# Side-chain replacements in a minibinder against a flavin reductase-like protein

The target is a flavin reductase-like domain-containing protein from Pseudomonadota, or possibly one domain of it: MDSVAFRQALGQFATGVCVVTVNDANLGPIATTVNSFSSVSLDPALVLWSIQNASDHFSVYTECEHFGISVLNADQADISGHYAKRGEHQALTEHFSTGPSGEPQLLNALAHFSCVTHAVHPGGDHHIIVGEVQAFESAEAEPLIFFAGGYRGVS

The starting design is an 86-residue minibinder: DLRLEREVRRLLGEMIAKIKRAFEKKDYKEARKVLSRYSRRIRQVIAKIKDKRIRRKMMRLLRRANLYYMKEIMEKAGDEIFDIYN

Predicted structure:
């Protein structure tokens, strides 16, 4: 399979952008940029995301009990880039407050979901992590959009 | 507020110039660091602007630069971006 063409085809599906966060007992607060967020269920309230098996923090995210998911707004593309880069996952206090279960919560986020881990499933070179939402917040702002390999706002 | 608006524009110009120099050297790690550092500084200056209309205008300028250069950095650096398809 042509991986470049496949990646380009996947990029035709516009997504929002999220940071997934954990306050790890050993590493402290960490955050990772993803665009793999999806809703799953309203009752019980479930969402999912997926993590690369090669992630330096694979065990942290697959073994954690609590995590947060914050949705980025259109002014936050630099924050997206920061937490997407290998080796730059320490959650900075200028970017995050503390969420309901101690997890980092992105300041000025479009939405935040405070989750407990519901299930973890292998999925090829990723693992799918399903979270049950314990608390959530949302705000009115323009979303950060990822489309065709790049960032944009709604307009 | 006029002085702060000029400072924002000056910092944006410096940021863009430094990013372009980093691109010429193919130092995309430096380009991303410049974008991050300057965006932080520019947000701090914008936060001091009292007039809401001017503050929003300056945020829009920063947003446009941020979106554009983050895309450029991703395209040139290749695929060290976790869980974002590029």

The target site includes a short helix and its flanking loops, running from Ala74 to Arg86, and nearby strands carrying Thr33, Val34, Phe146 and Tyr151. The binder has three helices and a C-terminal loop. All structures and binding effects described here are computed predictions, and none has been measured. Each trial is compared with the parent, the best design up to that point.

## 1. Ile81→Leu

Ile81→Leu, in the binder's terminal loop, has a neutral predicted effect. The replacement keeps the side chain's size and hydrophobicity but moves its branch point. Neither design can be placed reliably on the target, so there are no contacts to compare, and the starting design remains the parent.

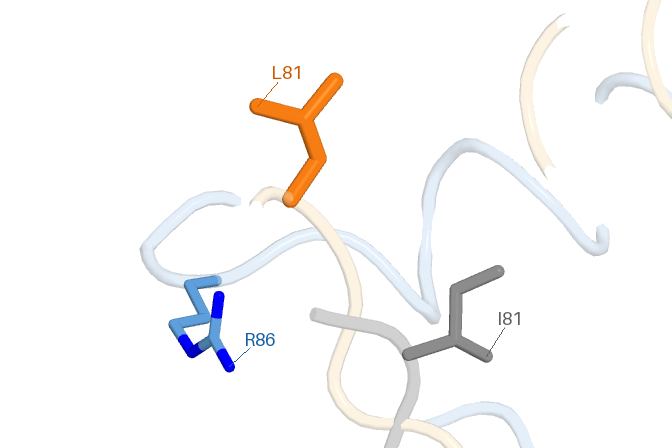
Ile81→Leu near target Arg86, with the old binder laid onto the new pose, the old side chain gray, the new one orange and the target residue blue. These views use one predicted model apiece and draw its polar contacts as dashes; a bond that most other predictions lack is treated as absent in the text.

## 2. Leu67→Asn

For Leu67→Asn, in binder helix 3, the predicted effect is negative. A polar amide takes the place of a hydrophobic side chain, but the binding mode is still uncertain and contacts cannot explain the decline. Leu67 stays.

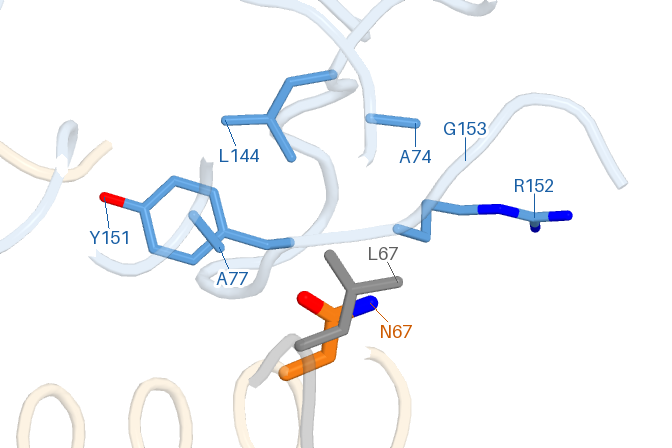
Leu67→Asn among target Ala74, Ala77, Leu144, Tyr151 and Arg152.

## 3. Arg32→Phe

Arg32→Phe, in helix 2, has a strongly positive predicted effect. The binder now adopts a well-defined position, with Phe32 resting against target Gly81 and Lys85. Glycine leaves room for a ring to approach the target helix, and removing arginine probably relieves repulsion from Lys85. This variant becomes the parent.

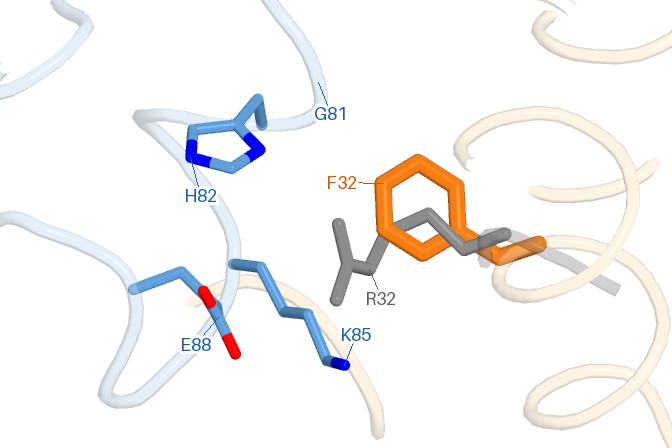
Arg32→Phe beside target Gly81, His82, Lys85 and Glu88.

## 4. Arg63→Leu/Met74→Glu

The predicted effect of Arg63→Leu/Met74→Glu, both in helix 3, is strongly negative. In the parent, Arg63 forms salt bridges with target Asp75 and Glu142, while Met74 lies against target Phe146. The variant has no dependable binding mode and is dropped. Removing a paired charge or putting a carboxylate against an aromatic ring could each be responsible.

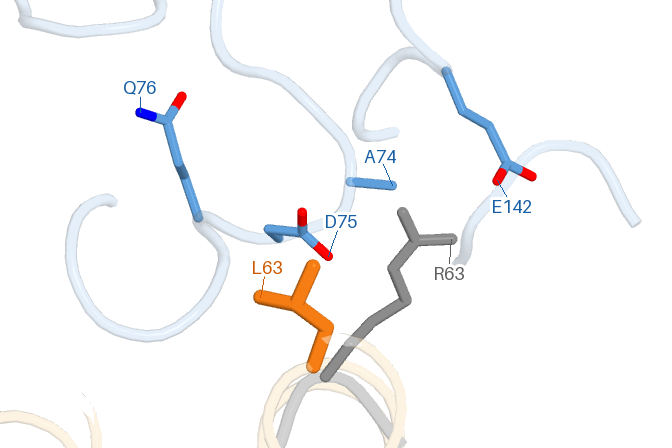
Arg63→Leu near target Ala74, Asp75 and Glu142, with the variant laid onto the parent's pose.

## 5. Met59→Arg/Phe82→Val

Combining helix 3 and loop replacements, Met59→Arg/Phe82→Val gives a negative predicted effect. Met59 contacts target Asp75, which Arg59 only grazes. Phe82 covers target Gly81, Ala84 and Lys85, whereas the smaller valine reaches only Gly81.

Elsewhere, binder Asn66 gains hydrogen bonds to target Ala77 and Asp78. However, Arg63 loses its salt bridge to target Asp75, and the backbones of binder Asp79 and Glu80 release target Arg86. These losses may outweigh the gain, and the parent is kept.

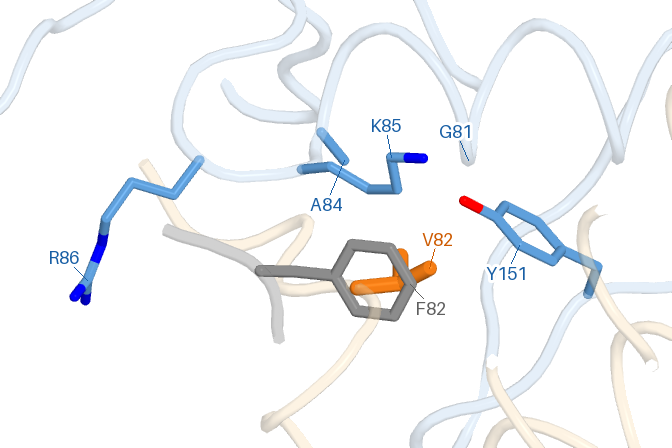
Phe82→Val with target Gly81, Ala84, Lys85, Arg86 and Tyr151.

## 6. Met70→Asp/Asp79→Asn

Met70→Asp/Asp79→Asn is strongly negative in its predicted effect. In the parent, Met70 on helix 3 touches target Tyr151, and Asp79 in the loop pairs with target Arg7 while its backbone bonds to Arg86. The variant cannot be positioned reliably and is set aside. A charge in a hydrophobic contact and a lost salt bridge are both plausible causes.

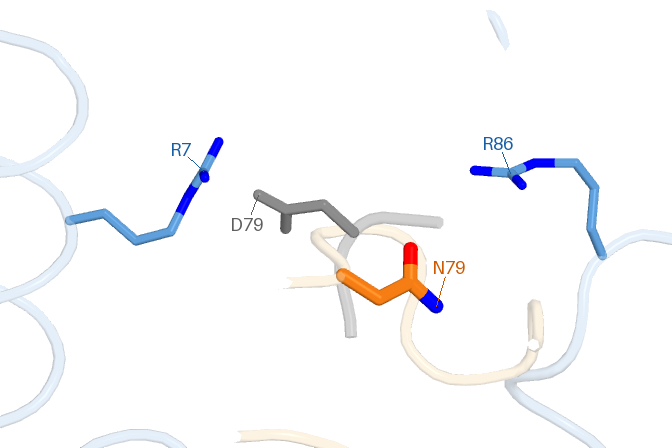
Asp79→Asn near target Arg7 and Arg86, with the variant laid onto the parent's pose.

## 7. Phe32→Ala

With Phe32→Ala in helix 2, the predicted effect is negative. Alanine makes no lasting contact where the ring meets target Gly81 and Lys85, and binder Ile84 separates from target Ala84. New contacts from binder Asn66 and Met70 apparently do not compensate. This suggests that position 32 contributes by reaching the target, so Phe32 stays.

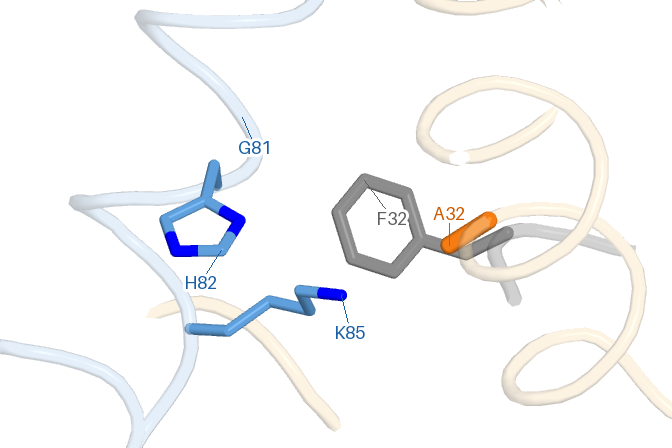
Phe32→Ala beside target Gly81, His82 and Lys85.

## 8. Leu67→Arg

Leu67→Arg, in helix 3, produces a large negative predicted effect. Leucine sits against target Tyr151 and Arg152, and with arginine the binding mode becomes uncertain. Repulsion from Arg152 may contribute, but the earlier decline with asparagine suggests a broader preference for a hydrophobic side chain. Leucine is retained.

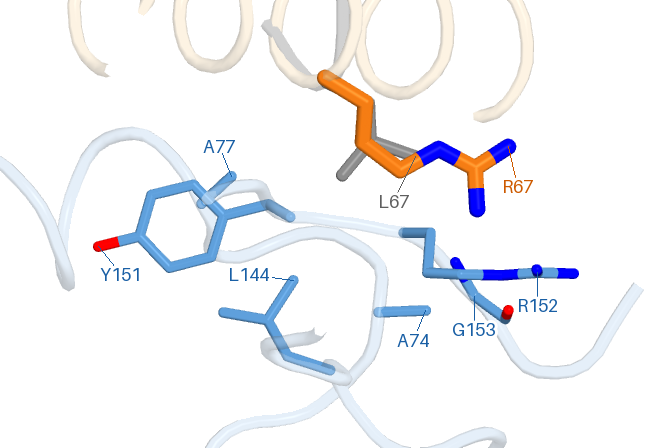
Leu67→Arg among target Ala74, Ala77, Leu144, Tyr151 and Arg152.

## 9. Met59→Arg

On its own, Met59→Arg in helix 3 has a positive predicted effect and is carried forward. Both side chains contact target Asp75; arginine may suit this acidic neighbor better, although no salt bridge appears. Binder Asn66 gains hydrogen bonds to target Asp78 and to the backbones of Ala77 and Asp78, while binder Ile84 loses contact with target Thr33. Because trial 5 has the same parent, its decline now points to Phe82→Val.

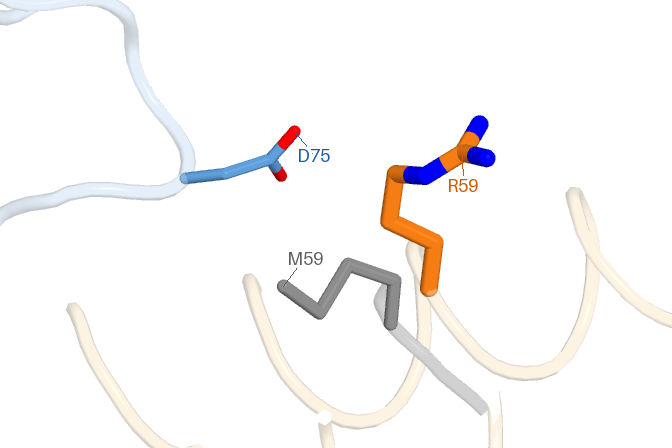
Met59→Arg next to target Asp75.

## 10. Lys71→Asn/Tyr85→Phe

The predicted effect of Lys71→Asn/Tyr85→Phe is positive, and both replacements enter the parent. On helix 3, Lys71 hardly reaches target Tyr151, whereas Asn71 bonds to its backbone and fits against it and Gly150. In the loop, Tyr85 contacts target Phe146, while Phe85 also meets Thr33, Val34, Asn35 and Tyr151. Binder Met70 shifts from target Asp78 to Gly81.

Losing the hydroxyl may let the ring settle more deeply, and a short amide is well suited to backbone bonding. Neither replacement can be credited separately.

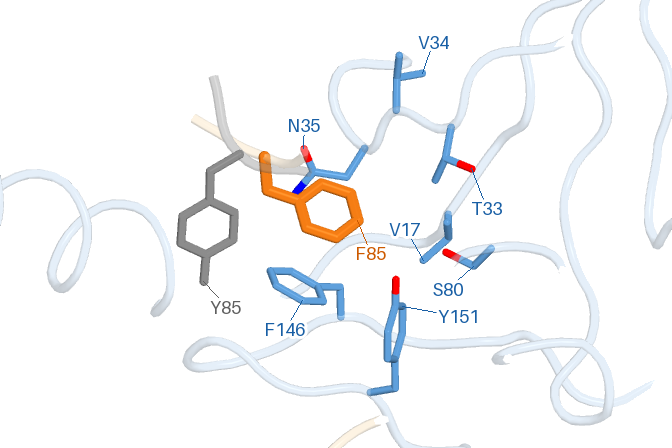
Tyr85→Phe among target Val17, Thr33, Val34, Asn35, Phe146 and Tyr151.

## 11. Phe32→Ser/Arg59→Lys

Phe32→Ser/Arg59→Lys, in helices 2 and 3, is predicted to be neutral, leaving the parent unchanged. Serine gives up the ring's contacts with target Gly81 and His82 but still touches Lys85 and adds a hydrogen bond to it. Lys59 only brushes target Asp75, which Arg59 rests against. A polar contact with Lys85 may therefore substitute for aromatic packing, at least in this pairing.

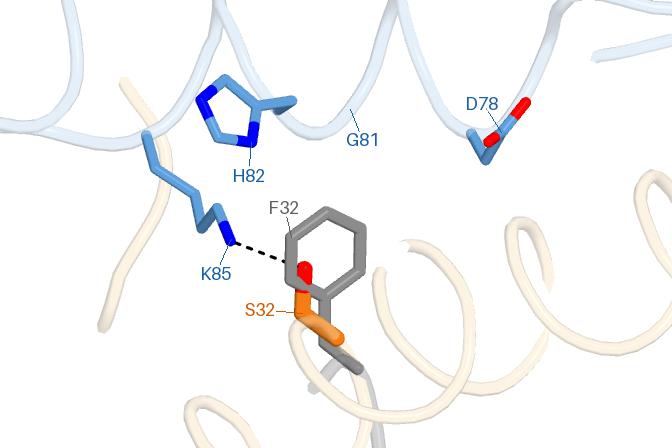
Phe32→Ser beside target Asp78, Gly81, His82 and Lys85.

## 12. Asn71→Tyr/Glu80→Gln

For Asn71→Tyr/Glu80→Gln, in helix 3 and the loop, the predicted effect is strongly negative. Tyr71 keeps contact with target Gly150 but loses the packing and backbone hydrogen bond at Tyr151. Gln80 preserves glutamate's backbone bond to target Arg86. Binder Asn66 also loses its bond to the target Asp78 side chain, and Phe85 leaves target Val34. The contacts suggest that tyrosine fits poorly, although its effect is not isolated. Neither replacement is kept.

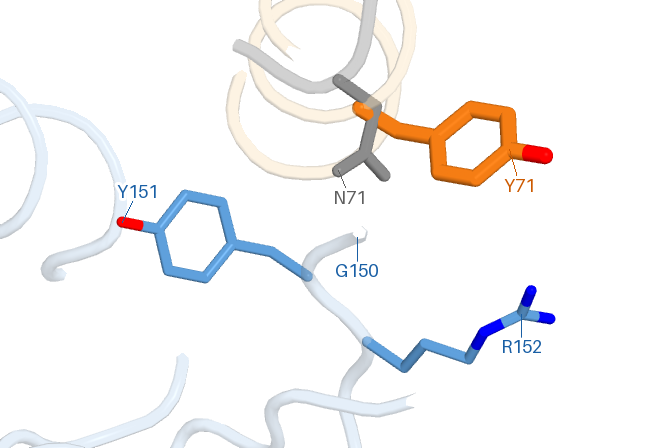
Asn71→Tyr beside target Gly150, Tyr151 and Arg152.

## 13. Arg63→Tyr/Asp79→Glu

Arg63→Tyr/Asp79→Glu, in helix 3 and the loop, has a large negative predicted effect and is discarded. Tyr63 touches target Ala74 and Asp75 but cannot reproduce arginine's salt bridges to Asp75 and Glu142. Glu79 maintains the backbone bond to target Arg86. Binder Asn71 and Phe85 lose contact with target Gly150 and Val34, respectively. The missing charge at position 63 is a likely cause, consistent with trial 4, but both trials include a second replacement.

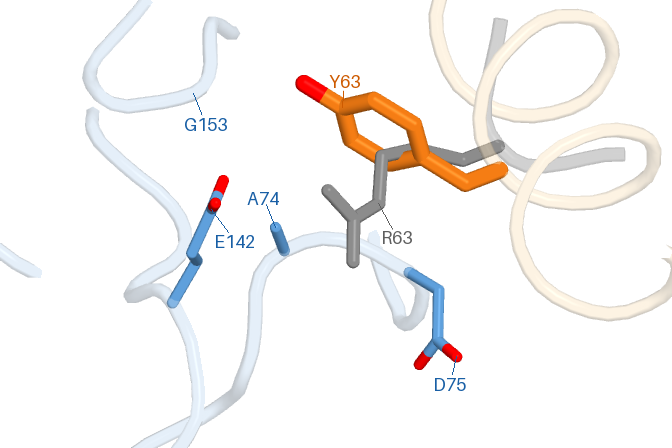
Arg63→Tyr near target Ala74, Asp75, Glu142 and Gly153.

## 14. Lys29→Asp/Ile81→Leu

Lys29→Asp/Ile81→Leu yields a positive predicted effect and becomes the parent. On helix 2, Lys29 has no persistent partner, whereas Asp29 forms a salt bridge with target Lys85. In the loop, Leu81 keeps the backbone-to-backbone bond with target Arg86 but loses isoleucine's contact with Lys85. The charge reversal is the likelier contributor, although the neutral result for Ile81→Leu alone comes from a different parent.

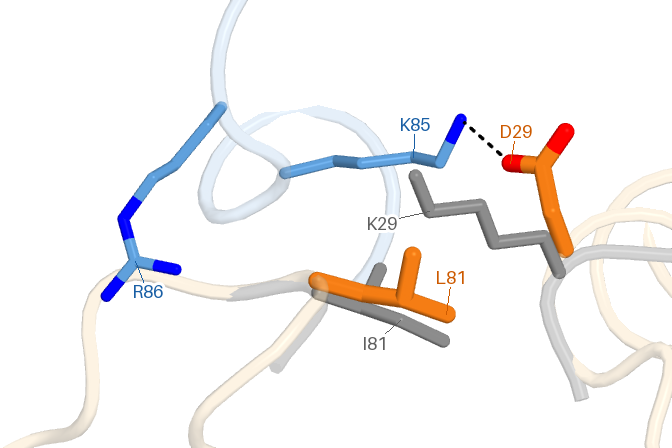
Lys29→Asp/Ile81→Leu with target Lys85 and Arg86.

## 15. Gly13→Ala

The predicted effect of Gly13→Ala, in helix 1, is neutral. Neither residue makes sustained contact with the target. Alanine generally favors helices more than glycine does, but that brings no evident benefit here, and Gly13 stays.

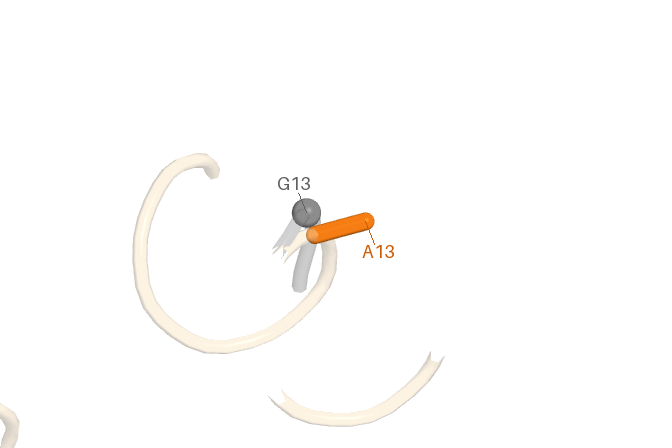
Gly13→Ala, with no target residue close enough to be drawn.

## 16. Phe32→Tyr/Arg63→Ala

With Phe32→Tyr/Arg63→Ala, in helices 2 and 3, the predicted effect is negative. Tyr32 bonds to the backbones of target Asp78 and His82 but gives up Gly81 and Lys85. Ala63 still touches target Ala74 and Asp75, without the salt bridges. Binder Arg43 and Leu62 gain contacts with target Ile79 and Asp75, respectively, while Arg59 leaves target Asp75 and Phe85 leaves target Tyr151. The lost charge pairing may outweigh the new hydrogen bonds, though either replacement could contribute. The parent stands.

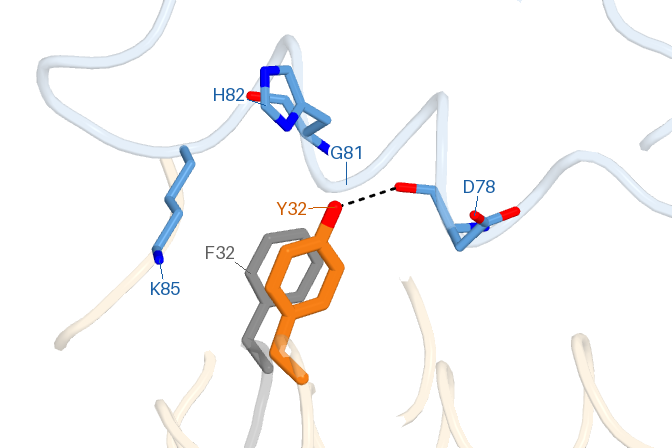
Phe32→Tyr beside target Asp78, Gly81, His82 and Lys85.

## The best design and what the target favors

The best design comes from trial 14, and its predicted binding is far better than that of the start. It carries Lys29→Asp/Arg32→Phe/Met59→Arg/Lys71→Asn/Ile81→Leu/Tyr85→Phe and has a confidently modelled interface.

Its sequence is: DLRLEREVRRLLGEMIAKIKRAFEKKDYDEAFKVLSRYSRRIRQVIAKIKDKRIRRKMRRLLRRANLYYMNEIMEKAGDELFDIFN

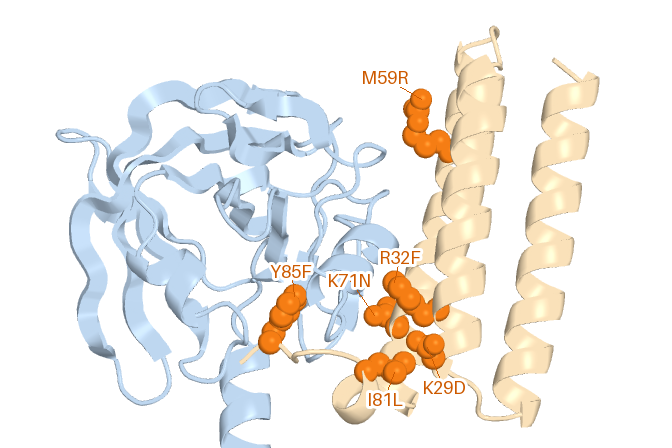
The final complex, with the target pale blue, the binder pale orange and the side chains that differ from the start shown as orange spheres.

The predictions favor complementary charges at either end of the target's short helix. Binder Arg63 pairs with target Asp75 and Glu142, with Arg59 alongside, while binder Asp29 pairs with target Lys85. Position 32 appears to need an uncharged side chain that engages Lys85, as phenylalanine does and serine can.

Along helix 3, they favor hydrophobic Leu67 and Met70 against target Tyr151, and short amides at positions 66 and 71 that bond to the target backbone. In the binder loop, they favor phenylalanine at 82 against the target helix and at 85 against the strands, while the backbone of residues 79 to 82 holds target Arg86. Binder Arg40 and Arg43 add salt bridges to target Glu94 and Asp78, though these positions, like Asn66, are not varied.

The predictions argue most directly against arginine or alanine at binder position 32, asparagine or arginine at 67, and valine at 82. Paired replacements also caution, less certainly, against removing the charge at 63, placing acids at 70 or 74, and putting a bulky ring at 71.